A binder for this Bacillus peptidase had to grip a site made mostly of loops, where aromatic and aliphatic side chains lie among charged groups and exposed backbone. The chemical problem was to cover the greasy parts while giving the polar ones suitable partners. All structures here were predicted, and every effect on binding was judged from a model's assessment of the interface, not measured.

Target sequence: MNEKERMQKNIVDGIITAFNKLRVSIGDKCAYTSYLTKELLQKKYGINAELKAGELIFNPMILPLVYRWDPPYEFHMWVKLDDEIIDIAPVGLTQRQEFEDGGVYFKYRDVCIPVVWEKNPYDGRRYSEVENGVKQIEPPVDEDIYQKLYQCASDFIDECNNRLK

Starting minibinder, 88 residues: MTEDEQLIEITELLFEIAERFMDEDQLEFLGEMVELQPDNAEGAANQASFYLGGASPDDEELQQILEAWLQGAELEDMIESLRRFLAQ

Folding the sequences together gives this model.
């Protein structure tokens, strides 16, 4: 596993672990995961990435789910690093009530939704950026929860990097 | 065949069909999605069905077969449908 792949694994695992340990639902927290990704890339690796906001359309043959641009009620947020898209939160989507018995997505309850950290997502989902969209969305408003998530993910990454000694 | 054996057969048939629609990177990705279901033969078949459906939007016959799977098609009927599709 090369250095880039190790960085990707450390950040993704650190963020997911943080949400699990703090028992915060990740599937509807795209703003939290995006701000965490940007901050961890900068603080742990000196890499500056851009926040993006807009619409996300999954391939309807896999999952007919759409995030329309309707802030603050509905939107999607992700990170762009060079030409790559980074999007972690959707891994938790199938834990939502709509996927349970009687929900509109019950047929899709078993779909595994991967993390995206690539230029062209393999599941064919599509991202449409809204110009100045990030400025129209409040950053993570619960600062106490955000700082706890950040610290947990930061500690995870530091532990991973110290094992290289 | 047991139900697990039928589900494994369905997954194998879906992978054979996927070779007609997916390149090497996509097939590797599909394998990774199926491996997330190590002791759940139905879950493995579901992943193969979902992602093959995504790769084959213009094949109406295959889409009808995959939709029947989502609607709870009997395992034996699914196997026959996939084998018939492969024979073309």
């Amino acid at each position: 596993m090369n250095e880039k792949e190790r960085m990707q694994k450390n950040i993704v695992d650190g963020i997911i672990t943080a949400f699990n340990k703090l028992r915060v639902s990740i599937g509807d927290k795209c703003a939290y995961t995006s701000y965490l990704t940007k901050e961890l890339l900068q603080k742990k690796y000196g890499i500056n990435a851009e926040l993006k906001a807009g619409e996300l359309i999954f391939n309807p043959m896999i999952l007919p789910l759409v995030y329309r641009w309707d802030p603050p009620y509905e939107f999607h947020m992700w990170v762009k690093l060079d030409d790559e898209i980074i999007d972690i939160a959707p891994v938790g989507l199938t834990q939502r009530q709509e996927f349970e018995d009687g929900g509109v997505y019950f047929k899709y309850r078993d779909v595994c939704i991967p993390v995206v950290w690539e230029k062209n997502p393999y599941d064919g989902r599509r991202y449409s950026e809204v110009e100045n969209g990030v400025k129209q969305i409040e950053p993570p408003v619960d600062e106490d929860i955000y700082q706890k998530l950040y610290q947990c993910a930061s500690d995870f990454i530091d532990e991973c990097n110290n094992r290289l000694k | 065949m047991t139900e697990d054996e039928q589900l494994i057969e369905i997954t194998e048939l879906l992978f054979e069909i996927a070779e007609r629609f997916m390149d090497e990177d996509q097939l590797e990705f599909l394998g990774e999605m199926v491996e997330l279901q190590p002791d759940n033969a139905e879950g493995a078949a579901n992943q193969a069905s979902f992602y093959l459906g995504g790769a084959s939007p213009d094949d109406e016959e295959l889409q009808q077969i995959l939709e029947a799977w989502l609607q709870g098609a009997e395992l034996e009927d699914m196997i026959e449908s996939l084998r018939r599709f492969l024979a073309q």

Each step mutated the baseline, meaning the best binder up to that point.

## Step 1: Two acids

Asp58Glu lengthened a loop residue with no stable target contact, and Glu67Leu removed a helix 4 salt bridge to target Lys107. The pair ranked lower and was dropped. No reliable pose emerged, possibly because the lysine had lost its partner.

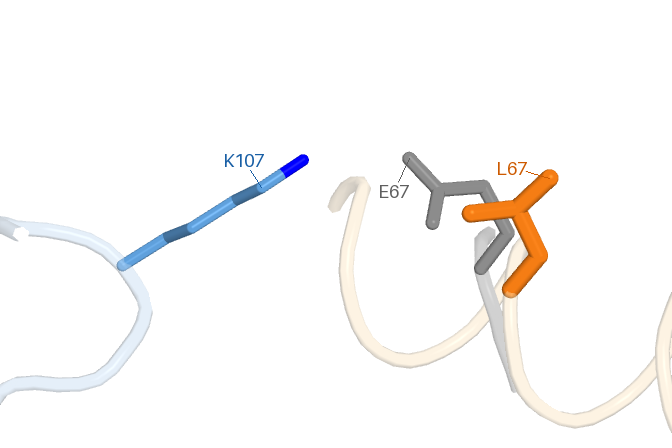
Glu67Leu near target Lys107, with the old side chain gray, the new one orange and the target's residues blue. Each close-up shows one of several predicted models, with close polar atoms joined by dashes; only those that persist from model to model count as bonds in the text.

## Step 2: Helices 3 and 4

Gly43Thr, Phe50Leu and Leu70Ala came together. Gly43 had no steady partner, Phe50 lay against target Tyr108 and Val111, and Leu70 grazed target Lys107 and Tyr108. The variant ranked far worse and could not be placed confidently. Shrinking two hydrophobic side chains may have left the interface underfilled.

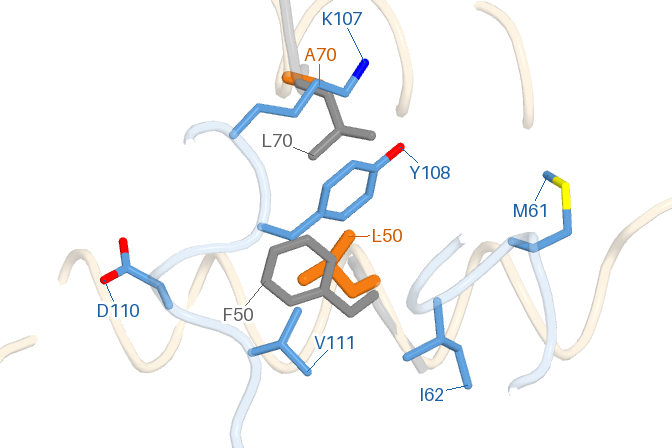
Phe50Leu and Leu70Ala near target Lys107, Tyr108 and Val111.

## Step 3: Position 67

Glu67Leu alone again removed the salt bridge to target Lys107. It was computed to be strongly unfavorable, with no dependable pose. The starting design apparently needed an acid facing that lysine.

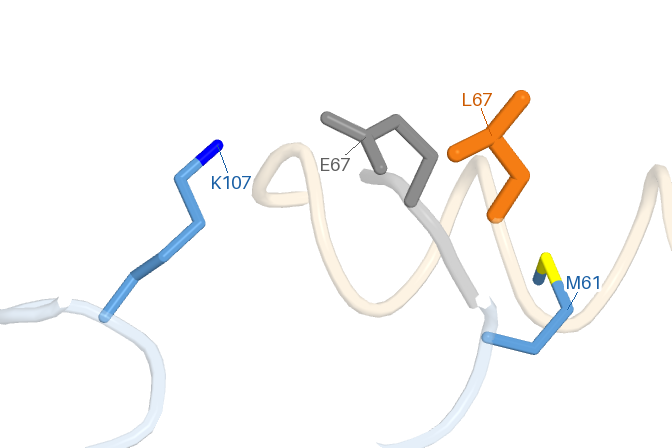
Glu67Leu beside target Met61 and Lys107.

## Step 4: Methionine and glycine

Met33Gln changed a helix 2 residue resting on target Cys112, and Gly54Arg a helix 3 residue whose backbone hydrogen-bonded to target Asn59. Together they ranked much lower, and the placement was uncertain. Arginine might have crowded that close backbone approach, though neither mutation was isolated.

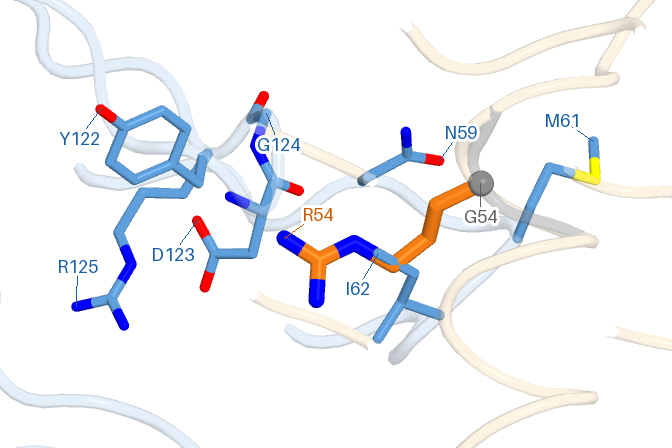
Gly54Arg overlaid on the baseline pose near target Asn59, Ile62 and Asp123.

## Step 5: Within helix 3

Tyr51Phe removed the hydroxyl from a side chain that touched target Ile62 and Asp123 and hydrogen-bonded to the target's Cys112 backbone. Gly54Met added bulk opposite target Asn59. This was expected to reduce affinity sharply. With no trustworthy pose, both a lost hydrogen bond and crowding remained plausible.

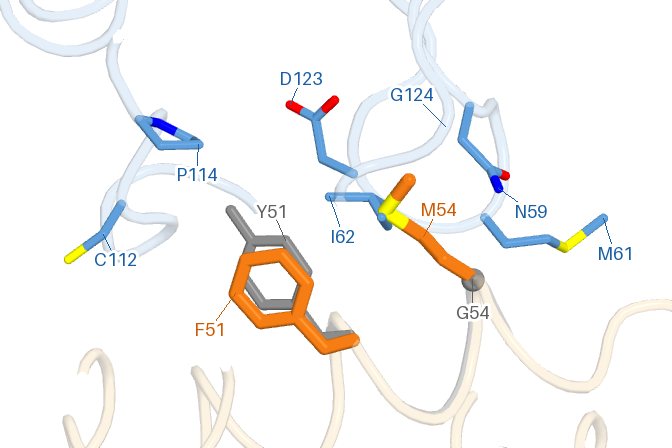
Tyr51Phe and Gly54Met overlaid on the baseline pose near target Asn59, Cys112 and Asp123.

## Step 6: Helices 2 and 3

Phe29Tyr altered a ring lying on target Pro114 and Tyr122, Leu36Gln a contact with target Cys112, and Gly54Ala the partner of target Asn59. The set ranked far lower, without a settled pose. All three replacements of Gly54 had now fared badly, suggesting little room there, but each had come with other mutations.

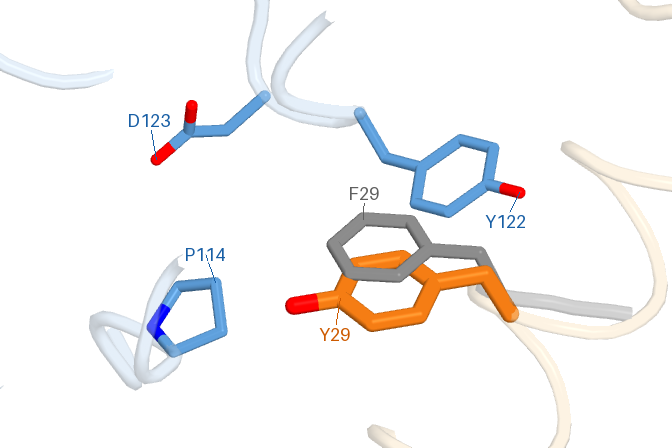
Phe29Tyr overlaid on the baseline pose beside target Pro114, Tyr122 and Asp123.

## Step 7: Helices 2 and 4

Met33Gln and Leu36Lys put polar groups on two side chains covering target Cys112, while Gln63Asn shortened one lying against target Met61. The design ranked far higher, and all three mutations entered the baseline.

Lys36 still leaned on target Cys112, Gln33 only brushed it, and Asn63 stayed against target Met61. The binder shifted, however. Its Glu42 formed a salt bridge with target Lys107, and its Gln37 and Asn46 hydrogen-bonded to the target backbone at Asp110 and Lys107, respectively. Binder Asn46 and Gln47 lost their hydrogen bonds to target Asp110, and Tyr51 left target Ile62. The gain probably reflected this reseating, for which no single mutation could be credited.

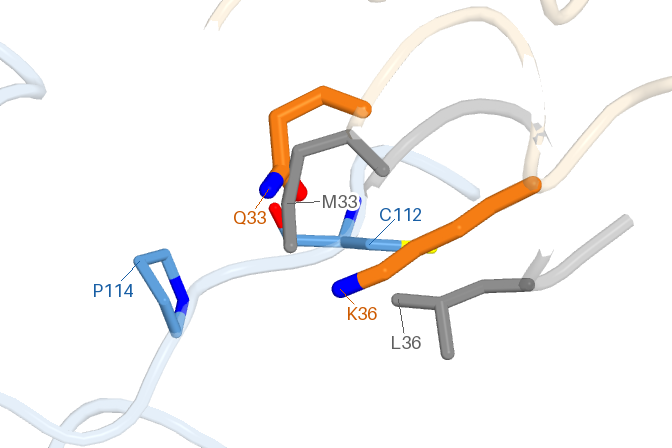
Met33Gln and Leu36Lys near target Cys112 and Pro114.

## Step 8: Positions 50, 66 and 67

Phe50Thr removed a ring now nestled among target Phe58, Tyr108, Val111 and Ile113. Leu66Phe enlarged a residue touching target Ile62, and Glu67Gln neutralized one that now merely skimmed it. The result ranked far worse, with no reliable placement. Threonine was probably too small and polar for that hydrophobic cluster, although the other mutations may have contributed.

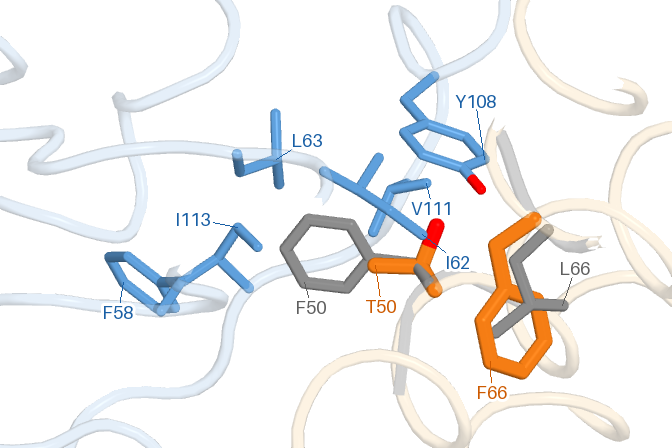
Phe50Thr and Leu66Phe overlaid on the baseline pose among target Phe58, Ile62, Tyr108 and Val111.

## Step 9: Positions 33, 49 and 51

The mutations were Gln33His, Ser49Thr and Tyr51Lys. Gln33 grazed target Cys112, and Ser49 hydrogen-bonded to target Tyr108. Tyr51 contacted target Val111, Pro114 and Asp123 and hydrogen-bonded to the Cys112 backbone. The combination was computed to be very unfavorable and left the pose unresolved. A flexible lysine may have been a poor substitute for the flat ring.

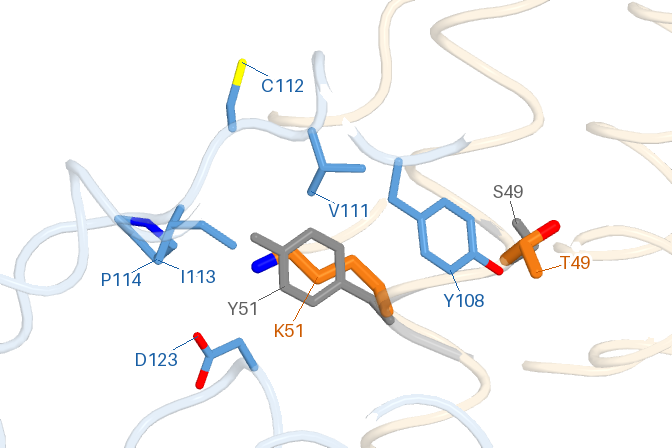
Tyr51Lys and Ser49Thr overlaid on the baseline pose near target Tyr108, Pro114 and Asp123.

## Step 10: Two hydrophobic residues

Phe50Met replaced the ring in the target's hydrophobic cluster, and Leu70Val shortened a side chain meeting target Ile62, Tyr105 and Tyr108. The pair ranked much lower and gave no convincing complex. Both replacements were nonpolar, so shape and reach presumably mattered too.

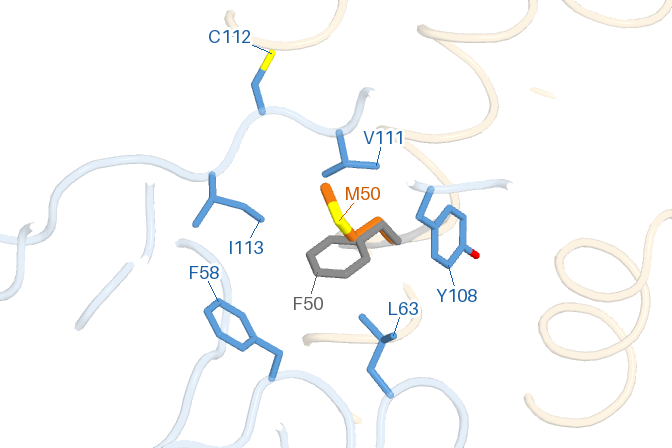
Phe50Met overlaid on the baseline pose among target Phe58, Tyr108, Val111 and Ile113.

## Step 11: Serines and a proline

Gln33Ser and Asn63Ser trimmed residues by target Cys112 and Met61, respectively, and Phe50Pro replaced the ring in the cluster. A large drop in affinity was predicted, with no clear pose. Proline lacks a backbone NH and may have distorted helix 3 as well as giving up the aromatic contacts.

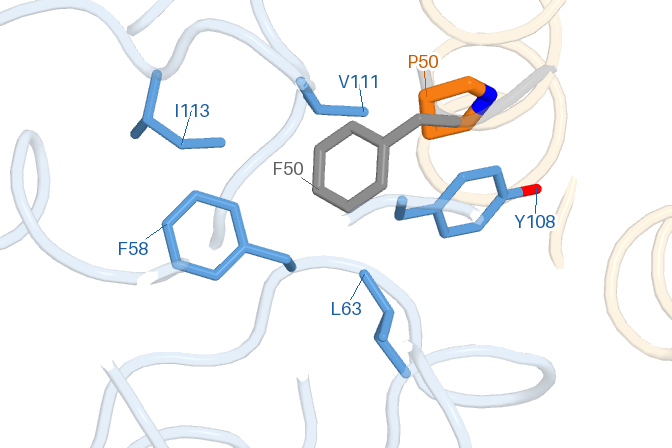
Phe50Pro overlaid on the baseline pose near target Phe58, Tyr108 and Ile113.

## Step 12: Two glutamines

Gln26Ile and Gln33Asn changed helix 2 residues in glancing contact with target Tyr122 and Cys112, respectively. The variant ranked far worse and could not be positioned reliably. Such light contacts did not explain the loss.

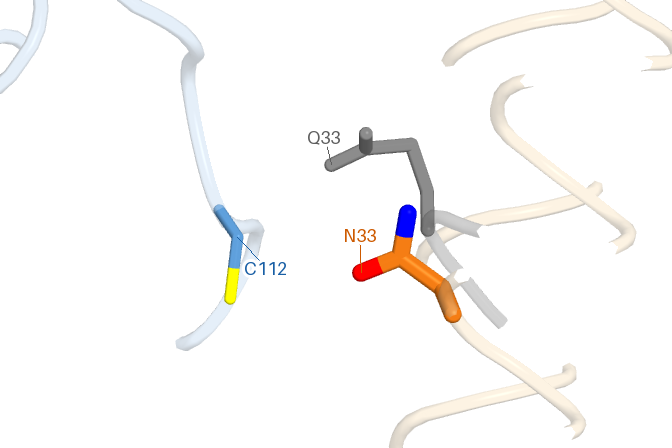
Gln33Asn overlaid on the baseline pose beside target Cys112.

## Step 13: Side-chain sizes

Glu42Asp shortened the acid paired with target Lys107, and Gly53Ala added a methyl where the binder skimmed target Asn59 and Ile62. Leu70Phe enlarged the residue against target Ile62, Tyr105 and Tyr108. These were computed to be strongly unfavorable. The pose was uncertain, so a stretched salt bridge and crowding were both possible causes.

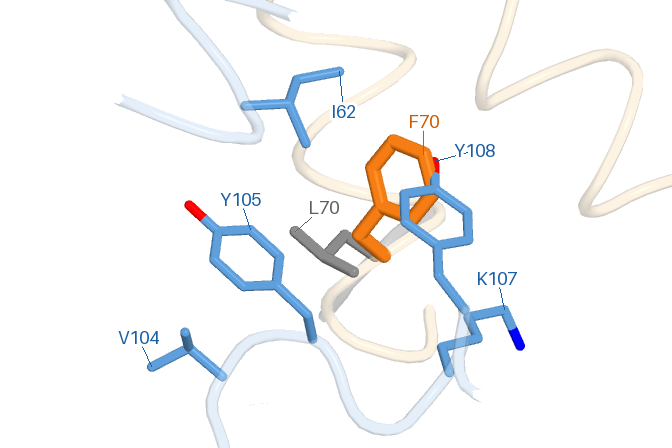
Leu70Phe overlaid on the baseline pose among target Ile62, Tyr105 and Tyr108.

## Step 14: Around the target cysteine

Lys36Leu restored the original residue against target Cys112. Gln47Ile replaced a side chain that touched target Val111 and Cys112 and hydrogen-bonded to the latter's backbone. The design ranked far lower, lacking a credible pose. Isoleucine cannot make that hydrogen bond, and the reversion may also have undone part of the earlier reseating.

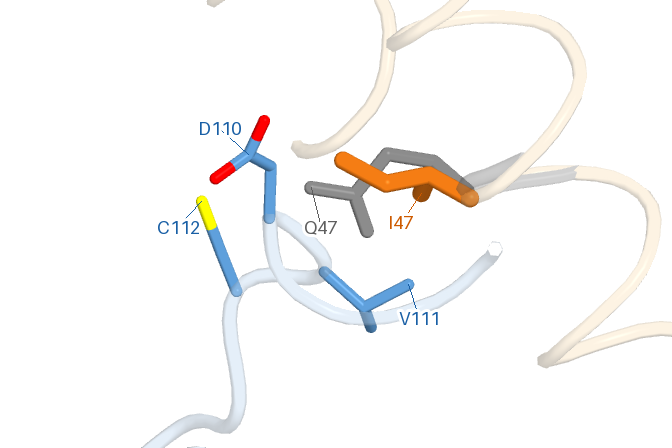
Gln47Ile overlaid on the baseline pose near target Asp110, Val111 and Cys112.

## Step 15: Within helix 4

Asn63Gln restored the original residue against target Met61, and Glu67Leu replaced the acid that only brushed target Ile62. This pair ranked higher and was carried forward.

Gln63 kept the contact with target Met61, Leu67 settled against target Ile62 and Leu63, and binder Gln47 regained its hydrogen bond to the target's Asp110 backbone. Glu67Leu had been strongly unfavorable in step 3, but binder Glu42 had since taken over target Lys107, which probably freed position 67 for hydrophobic packing. The two mutations' contributions were not separated.

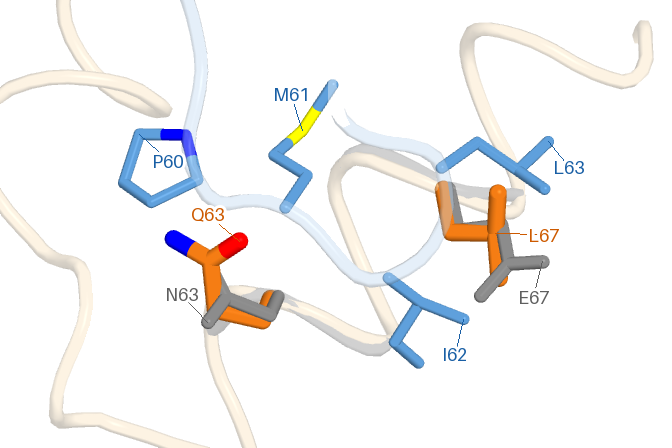
Asn63Gln and Glu67Leu beside target Met61, Ile62 and Leu63.

## Step 16: A loop glycine

Gly72Asp put an acid at a loop position with no persistent target contact. It was expected to enhance affinity and was kept. Asp72 formed a salt bridge with target Lys107, while binder Ser49 gained packing against target Tyr108 and Leu67 lost its contact with target Ile62. A second carboxylate by the lysine was the likeliest source of the gain.

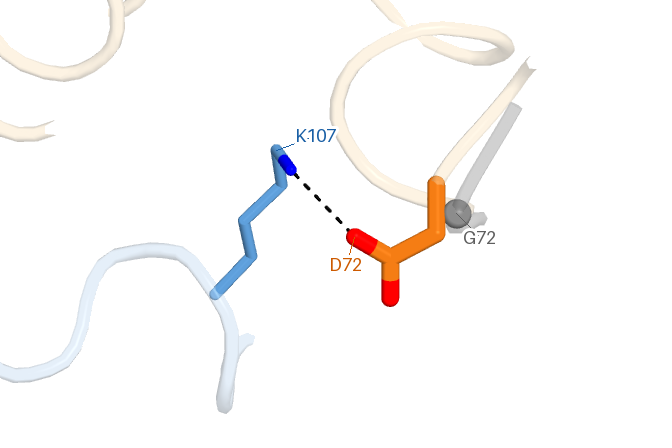
Gly72Asp beside target Lys107.

## The final design and what the site favored

The best design came from step 16 and ranked far higher than the start, with a confidently predicted interface. It carried Met33Gln, Leu36Lys, Glu67Leu and Gly72Asp.

Final sequence: MTEDEQLIEITELLFEIAERFMDEDQLEFLGEQVEKQPDNAEGAANQASFYLGGASPDDEELQQILLAWLQDAELEDMIESLRRFLAQ

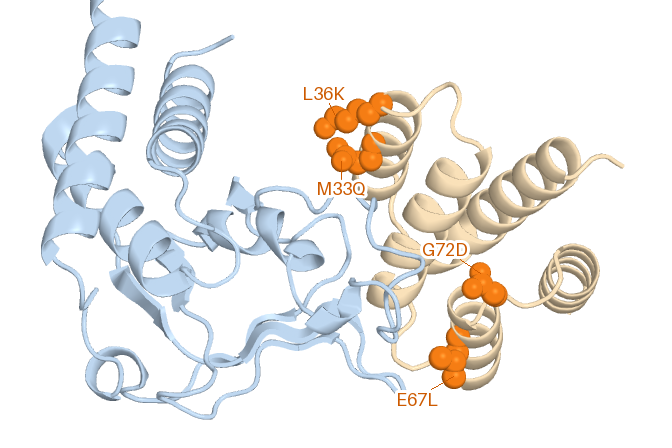
The final complex, with the target pale blue, the binder pale orange and side chains that differ from the start as orange spheres.

The predictions favored a largely aromatic center. Binder Phe50 sat among target Phe58, Tyr108, Val111 and Ile113, while Phe29 and Tyr51 covered target Pro114 and Tyr122. Binder Trp69 and Leu70 lay against target Tyr108.

Around that center they favored well-placed polar groups: acids at binder positions 42 and 72 for target Lys107, amides at 26, 46 and 47 for the target's loop backbone, and serine at 49 for target Tyr108. Polar residues at 33 and 36 were favored as part of a set, and leucine at 67 only once another acid served the lysine.

The clearest thing to avoid was leaving target Lys107 without an acidic partner. Variants that replaced binder Gln47, Phe50, Tyr51, Gly54 or Leu70 also ranked far lower, though always with other mutations present, so the predictions favored leaving those residues in place.